The target was the DNA-binding protein H-NS-like C-terminal domain-containing protein from Sutterella.

Target sequence: MSIKEKVAQIQSMERELEETRAAAVKEAIAEVQTLINLFNITASDVRFPEPGAKPRAKRSAGPVMYAFGDKTWTGHGRTPNWIKEHEANGGNRSDFLVNKED

Starting minibinder sequence: SEDEEEIEELLDMAIELRKQQPQLYIMLMRLLRARREFRRRSKDGDGEDEDEDRFIIRLIRKIFRTIRRLKREYKKVLKRALALLERKDDQ

Computed backbone of the complex, before any changes:
């Protein structure tokens, strides 16, 4: 299996991982709901962490548009080599888009 | 070719680390279901089942720790593979 094929396999595995993670989260939510009902827990009894509870790295010029593993790119400036390599091999940078669900 | 072989090995490791993560989420889902079913049967207020519930919770915590570790290893391995790919492009 070539390096290109292995990279494509890694990208495709993201869908399966998210599906299984989502199923586990759904099960965890059901357990939380059971506890809420049993103990009459109210919204004021529960604290959620703020989204992005790791604000130590607020140095990006804008929101992330592209991601592959832990590599991210805002879409601004020089195109990273990991995107250039993908496009050079016949791929499309849209494969790395993080907000494609519209 | 030496860099190419290392890249292939790192990608194989990343694939293997990613394969383990869905299996752990499935195991977590099964433990959460088992805990919920266990508590349904223990609605009578019998305390005999508390040791088993604590054991299940301990397993759930261990699975979360393992998932966190595997995600960390995956990111490290993938970052190294991408760094090698970038060096090859710079030559």
């Amino acid at each position: 299996m070539s390096i290109k094929e292995k990279v494509a396999q890694i990208q495709s595995m993201e869908r399966e991982l998210e599906e299984t993670r989502a199923a586990a989260v759904k099960e965890a939510i059901a357990e939380v709901q059971t506890l809420i009902n049993l103990f009459n827990i109210t919204a004021s009894d529960v604290r959620f962490p703020e989204p992005g509870a790791k604000p130590r790295a607020k140095r990006s010029a804008g929101p992330v548009m592209y991601a592959f593993g832990d590599k991210t790119w805002t879409g601004h400036g020089r195109t990273p080599n990991w995107i250039k390599e993908h496009e050079a091999n016949g791929g499309n940078r849209s494969d790395f888009l993080v907000n494609k669900e519209d | 070719s030496e860099d190419e072989e290392e890249i292939e090995e790192l990608l194989d490791m990343a694939i293997e680390l990613r394969k383990q993560q869905p299996q752990l989420y499935i195991m977590l889902m099964r433990l959460l279901r088992a805990r919920r079913e266990f508590r349904r049967r223990s609605k009578d207020g019998d305390g005999e089942d508390e040791d088993e519930d604590r054991f299940i919770i301990r397993l759930i915590r261990k699975i979360f720790r393992t998932i966190r570790r595997l995600k960390r290893e995956y990111k490290k391995v993938l970052k190294r593979a991408l760094a090698l790919l970038e060096r090859k492009d710079d030559q």

None of these binders was made or assayed, and every structure and effect on binding is a computed prediction.

The first mutant carried A14R in the binder's first helix. The starting design, which served as the incumbent, could not be placed reliably on the target, so Ala14 had no assignable contacts. The mutant ranked lower and was discarded. Its placement was also uncertain, leaving no contacts to explain the result.

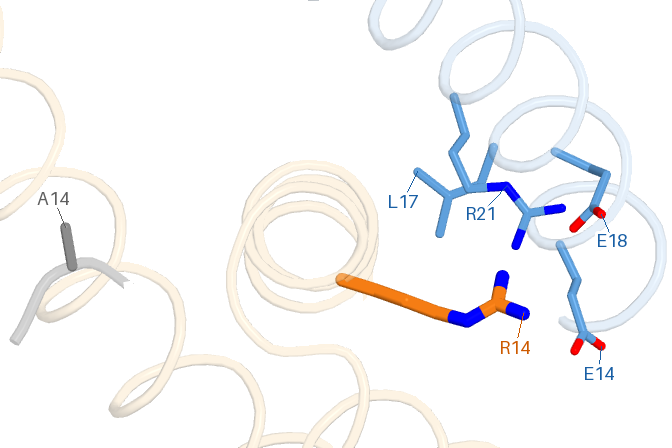
A14R near target Glu14, Leu17, Glu18 and Arg21, with the old binder superimposed on the new pose (old side chain gray, new orange, target residues blue). Dashes in these pictures mark polar contacts in a single prediction; the description keeps to bonds found in a majority of the models.

E4L/Q21E changed two polar residues of the first helix, neither with a known partner. The mutant ranked about level with the incumbent and was not kept. Binder Leu4 grazed target Ile3 and binder Glu21 rested against target Leu17, but these contacts brought no net gain.

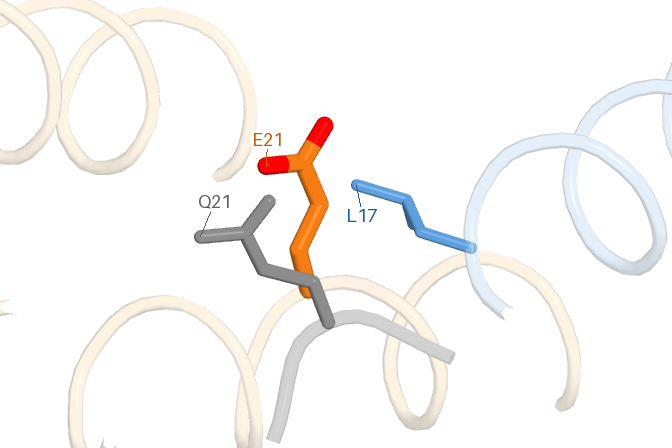
Q21E beside target Leu17.

R33T/L78T placed a threonine in each helix, replacing binder Arg33 and Leu78, whose contacts were likewise undefined. The pair was predicted to be tolerated. No dependable binding mode emerged, and the starting design remained the incumbent.

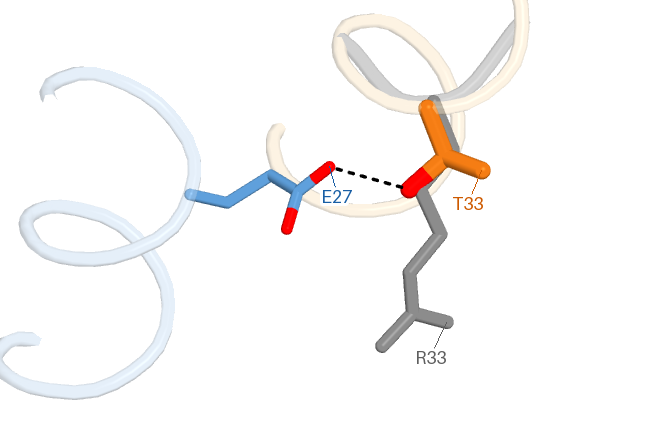
R33T near target Glu27, with the old binder overlaid on the new pose.

D12E/D90W lengthened an acidic side chain in the first helix and put a tryptophan near the end of the second. Neither aspartate had an identifiable partner. The ranking hardly moved, the complex stayed ill defined, and both substitutions were dropped.

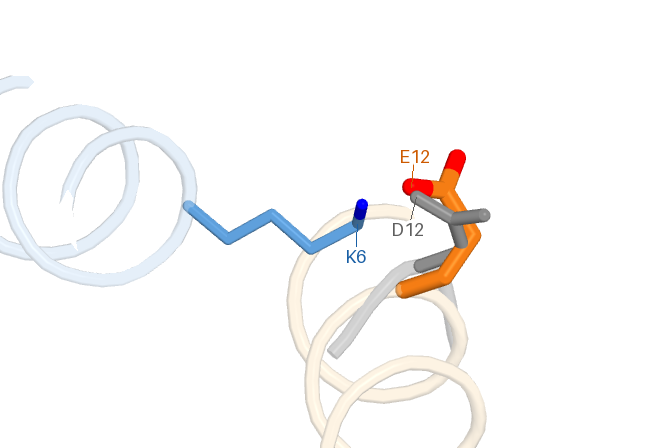
D12E with target Lys6.

P22K replaced a proline within the binder's first helix, again with no established contacts. The substitution was predicted to strengthen binding, and the mutant became the incumbent. The binder now took up a well-defined position, its Lys22 forming a salt bridge with target Glu16 and lying against target Thr20. Proline lacks the backbone amide hydrogen that a regular helix needs, so its removal may have mattered as much as the added charge.

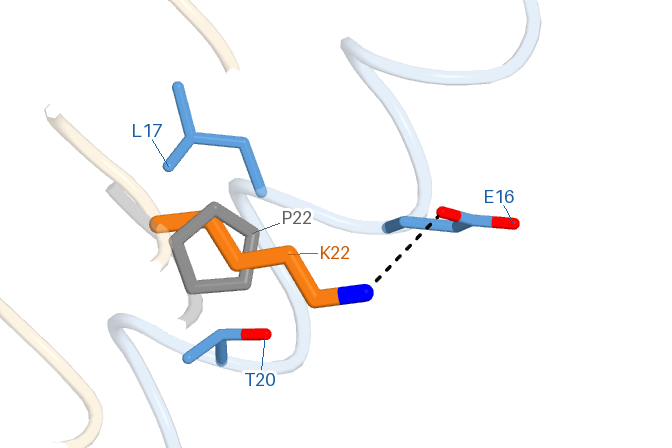
P22K among target Glu16, Leu17 and Thr20.

E8D/L11I altered binder Glu8, which lay against target Ile3, and binder Leu11, which touched target Ile3, Lys6 and Ile10. The pair was predicted to be damaging and was rejected. The binder could no longer be positioned with confidence. Aspartate is shorter than glutamate, isoleucine branches closer to the backbone than leucine, and both favor helices less, so either could have disturbed the fit against this largely hydrophobic patch.

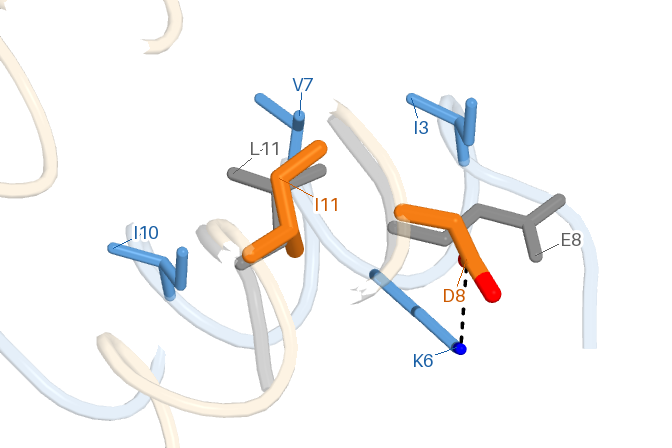
E8D/L11I with target Ile3, Lys6, Val7 and Ile10.

R18V/Y25H replaced binder Arg18, which paired with target Glu14 and touched target Leu17, and binder Tyr25, which spanned target Leu17, Thr20 and Arg21. The mutant ranked alongside the incumbent without displacing it. Val18 met target Met13 and Leu17, while the smaller His25 kept only target Thr20 and Arg21. Elsewhere, binder Leu11 and Tyr74 gained packing against target Val7 and Glu14, respectively, and binder Ile15 lost target Gln9. Gains and losses may have cancelled.

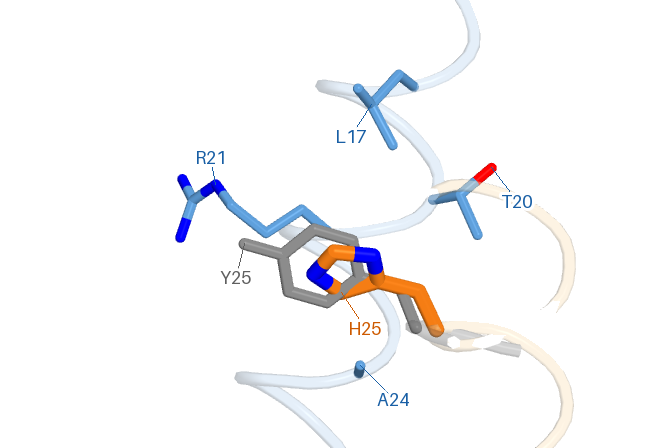
Y25H with target Leu17, Thr20, Arg21 and Ala24.

K22I exchanged the binder lysine that contacted target Glu16 and Thr20 for a hydrophobic residue. It was predicted to be tolerated, although lysine was retained. Ile22 packed against target Glu16, Leu17 and Thr20, with small contact shifts nearby. The salt bridge thus seemed replaceable, suggesting that the earlier gain owed much to removing proline.

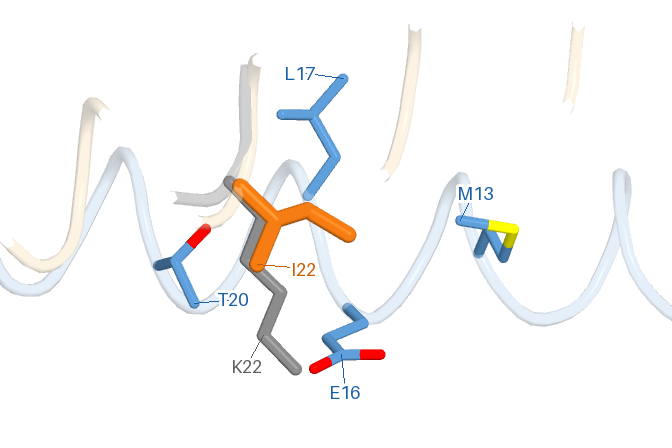
K22I among target Met13, Glu16, Leu17 and Thr20.

Q21K/R35K changed binder Gln21, which leaned on target Leu17, and binder Arg35, which formed a salt bridge with target Glu31. Predicted binding was essentially unchanged, and the incumbent stood. Each lysine reproduced its predecessor's contact, plausibly because lysine offers both an aliphatic stem and a positive tip.

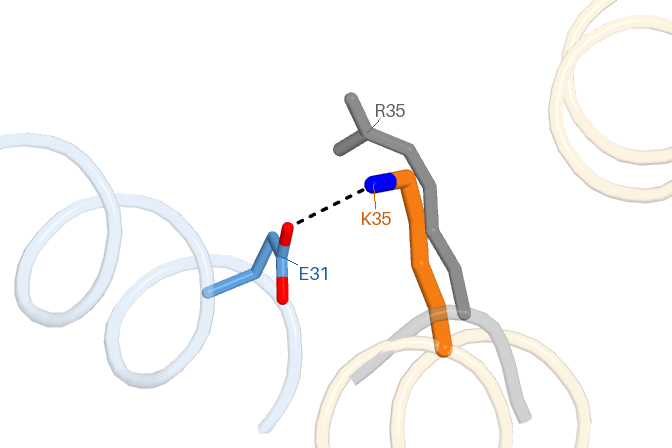
R35K beside target Glu31.

R36L/Y74F replaced binder Arg36, which paired with target Glu27 and touched target Glu31, and binder Tyr74, which hydrogen-bonded to target Glu14 from the second helix. The mutant ranked about the same and was set aside. Both polar interactions disappeared, but Leu36 still touched target Glu31 and Phe74 met target Ile10. Nonpolar packing may have made up the difference.

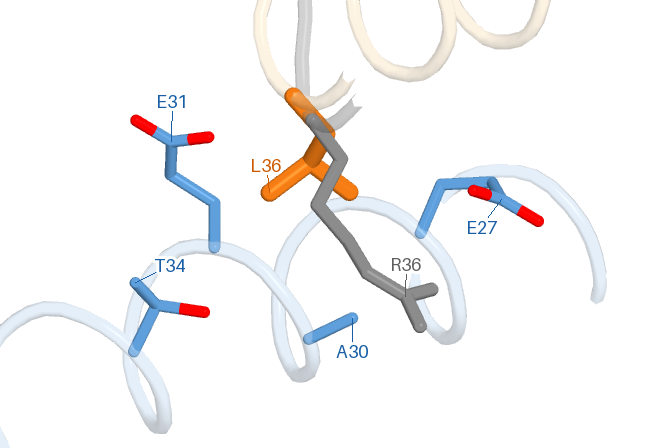
R36L with target Glu27, Ala30, Glu31 and Thr34.

Q21F/R39Q substituted binder Gln21, next to target Leu17, and binder Arg39, another salt-bridge partner of target Glu31. The pair was predicted to weaken binding and was not adopted. No reliable arrangement of the complex remained. A bulky ring at position 21 or the loss of the long, charged side chain at 39 could have been responsible, but the two were not separated.

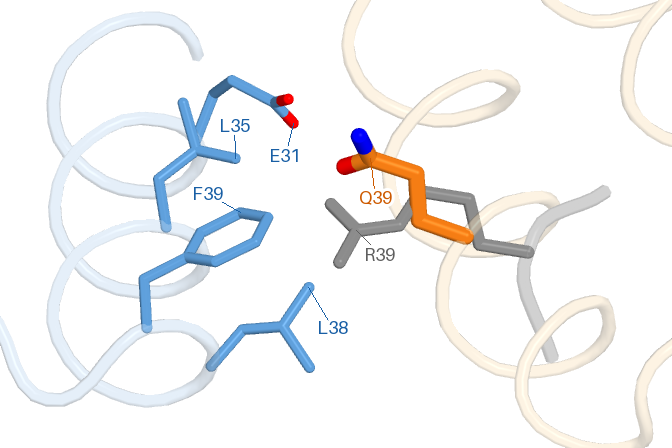
R39Q with target Glu31, Leu35, Leu38 and Phe39.

A14L enlarged binder Ala14, which only brushed target Ile10. The substitution was predicted to be tolerated, and alanine stayed. Leu14 packed more fully against target Ile10 and binder Leu11 reached target Val7, so the site apparently had room for a larger hydrophobic group without needing one.

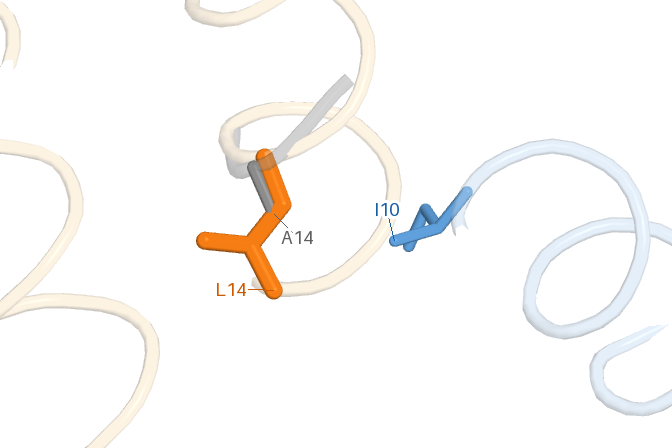
A14L beside target Ile10.

Q21D/R33M altered binder Gln21, on target Leu17, and binder Arg33, which both packed and paired with target Glu27. The mutant ranked on a par with the incumbent and was not carried forward. Asp21 and Met33 kept the respective packing contacts, suggesting that this salt bridge contributed little, perhaps because binder Arg36 also engaged target Glu27.

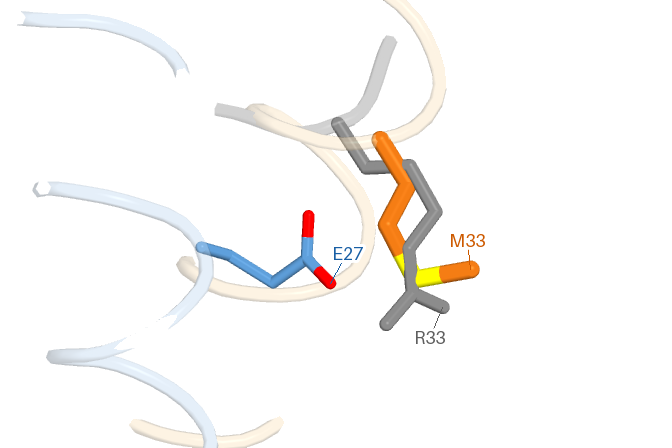
R33M beside target Glu27.

Q21M/R39Y again replaced binder Gln21 and Arg39, the partners of target Leu17 and Glu31. This combination was predicted to be tolerated, leaving the incumbent in place. Met21 stayed on target Leu17, while Tyr39 gave up the salt bridge and lay against target Leu35. A charge at position 39 therefore seemed dispensable, and tyrosine may have supplied packing that glutamine could not.

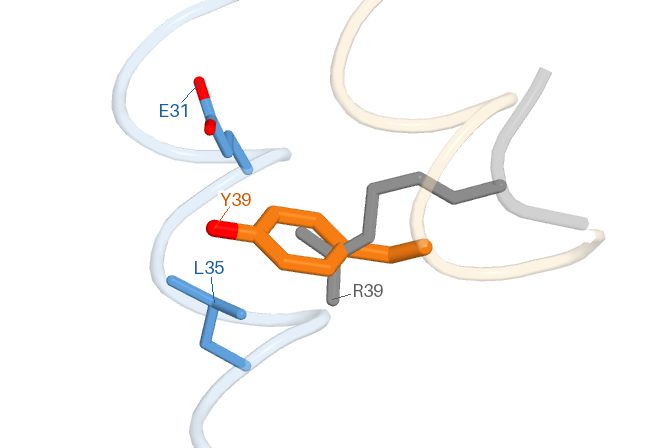
R39Y near target Glu31 and Leu35, with the old binder superimposed on the new pose.

A14E/Y74F changed binder Ala14, in glancing contact with target Ile10, and binder Tyr74, hydrogen-bonded to target Glu14. The mutant ranked lower and was discarded. Its placement on the target became uncertain. Since Y74F had been tolerated in another pair, A14E was the likelier cause, putting an acid near the target's hydrophobic Ile10 and acidic Glu14. This reading fitted the poor showing of arginine at the same position and the acceptance of leucine.

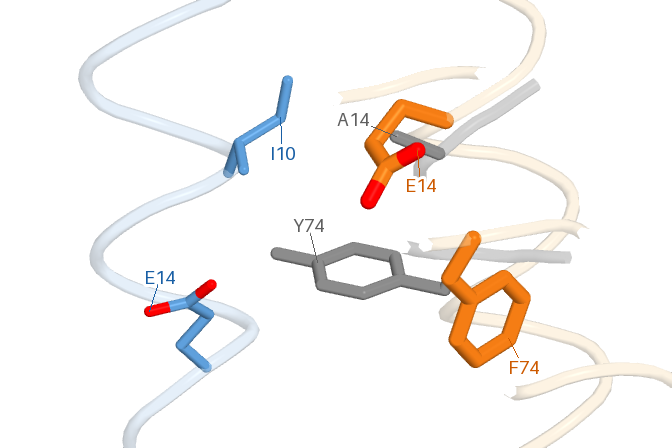
A14E/Y74F with target Ile10 and Glu14.

I15M/L32Y replaced binder Ile15, seated among target Lys6, Gln9, Ile10 and Met13, and binder Leu32, which touched target Glu27 and Ala28. The pair was predicted to be advantageous and entered the incumbent. Both new residues kept the same partners, and binder Arg35 added packing against target Glu31. Flexible methionine may have fitted its site better, or tyrosine may have covered more surface, but the contacts did not reveal which mattered.

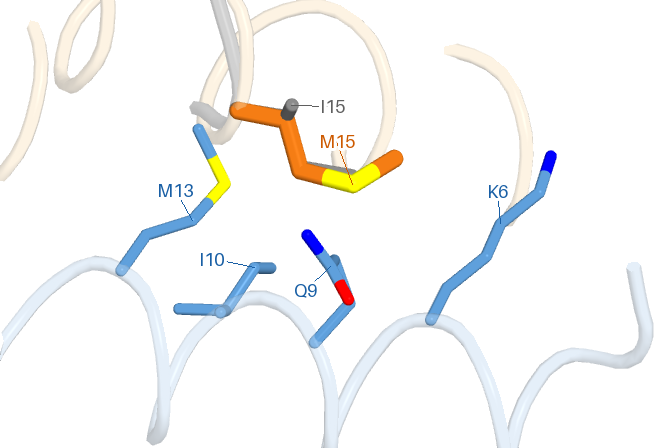
I15M among target Lys6, Gln9, Ile10 and Met13.

R18V/M29I changed binder Arg18, then touching target Met13 and Leu17 and paired with target Glu14, and binder Met29, which lay over target Ala23, Ala24 and Glu27. The mutant ranked higher and became the incumbent. Val18 and Ile29 preserved the packing partners, although the salt bridge and the recently added packing of binder Arg35 were lost. Compact hydrophobic side chains may have suited these mostly nonpolar surfaces. R18V had brought no gain alongside Y25H, but neither substitution was examined alone, so the credit remained with the pair.

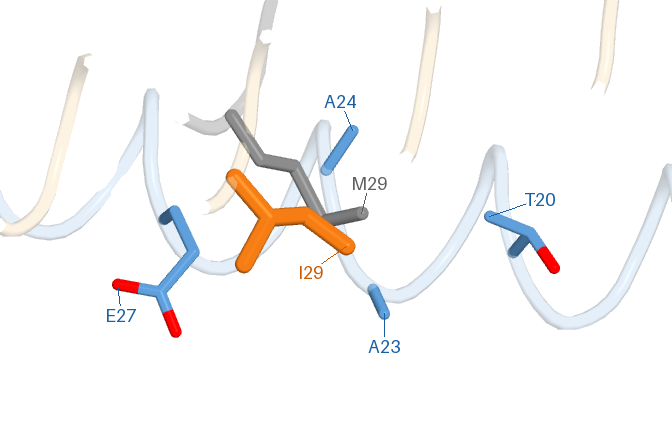
M29I with target Thr20, Ala23, Ala24 and Glu27.

R35L/I57R replaced binder Arg35, salt-bridged to target Glu31, and binder Ile57, a second-helix residue with no consistent target contact. The pair was predicted to strengthen binding and was kept. Arg57 took over the salt bridge to target Glu31, which binder Leu35 now only skimmed and binder Tyr32 newly packed against. Supplying the charge from the second helix may have given a better geometry around this glutamate.

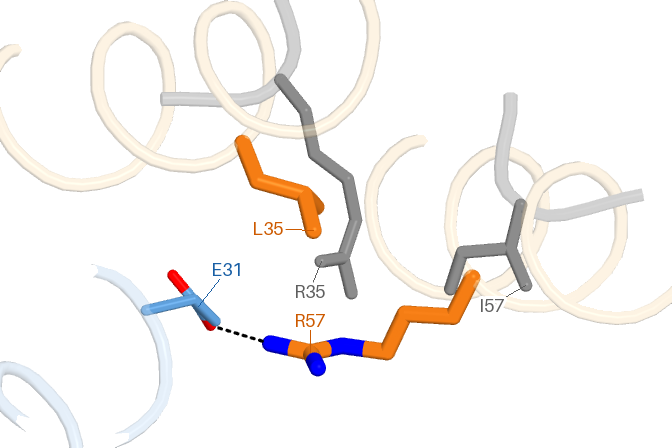
R35L/I57R around target Glu31.

The best design overall, I15M/R18V/P22K/M29I/L32Y/R35L/I57R, ranked far higher than the starting design and had a confidently predicted interface.

Final sequence: SEDEEEIEELLDMAMELVKQQKQLYIMLIRLYRALREFRRRSKDGDGEDEDEDRFIRRLIRKIFRTIRRLKREYKKVLKRALALLERKDDQ

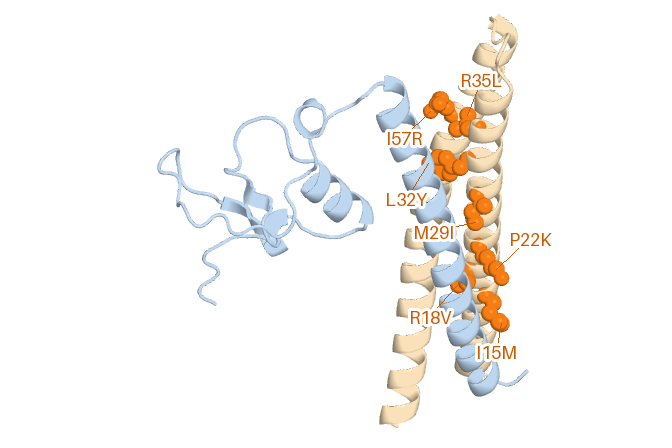
The whole final complex, with the target pale blue, the binder pale orange and the side chains that differ from the start as orange spheres.

The predictions favored a binder that laid a long helix, free of proline at position 22, along the target's helical surface. A largely hydrophobic stripe carried the interface: binder Ile7 and Leu11 at the patch formed by target Ile3, Val7 and Ile10, a flexible Met15 between target Lys6 and Met13, a compact Val18 on target Met13 and Leu17, and Ile29 over target Ala23 and Ala24. Aromatic side chains extended it, with binder Tyr25 spanning target Leu17 to Ala24 and binder Tyr32 covering target Glu27, Ala28 and Glu31.

Complementary polar groups bordered the stripe. Binder Asp12 paired with target Lys6, binder Lys22 with target Glu16, binder Arg33 and Arg36 with target Glu27, and binder Arg39 and Arg57 with target Glu31, while binder Tyr74 hydrogen-bonded to target Glu14. Salt bridges from binder positions 22, 33, 36 and 39 could each give way to packing at little predicted cost, and position 21 accepted varied side chains. The predictions argued against charge at binder position 14, where alanine or leucine served, against the Q21F/R39Q combination, and against jointly exchanging binder Glu8 and Leu11 for their shorter or β-branched relatives.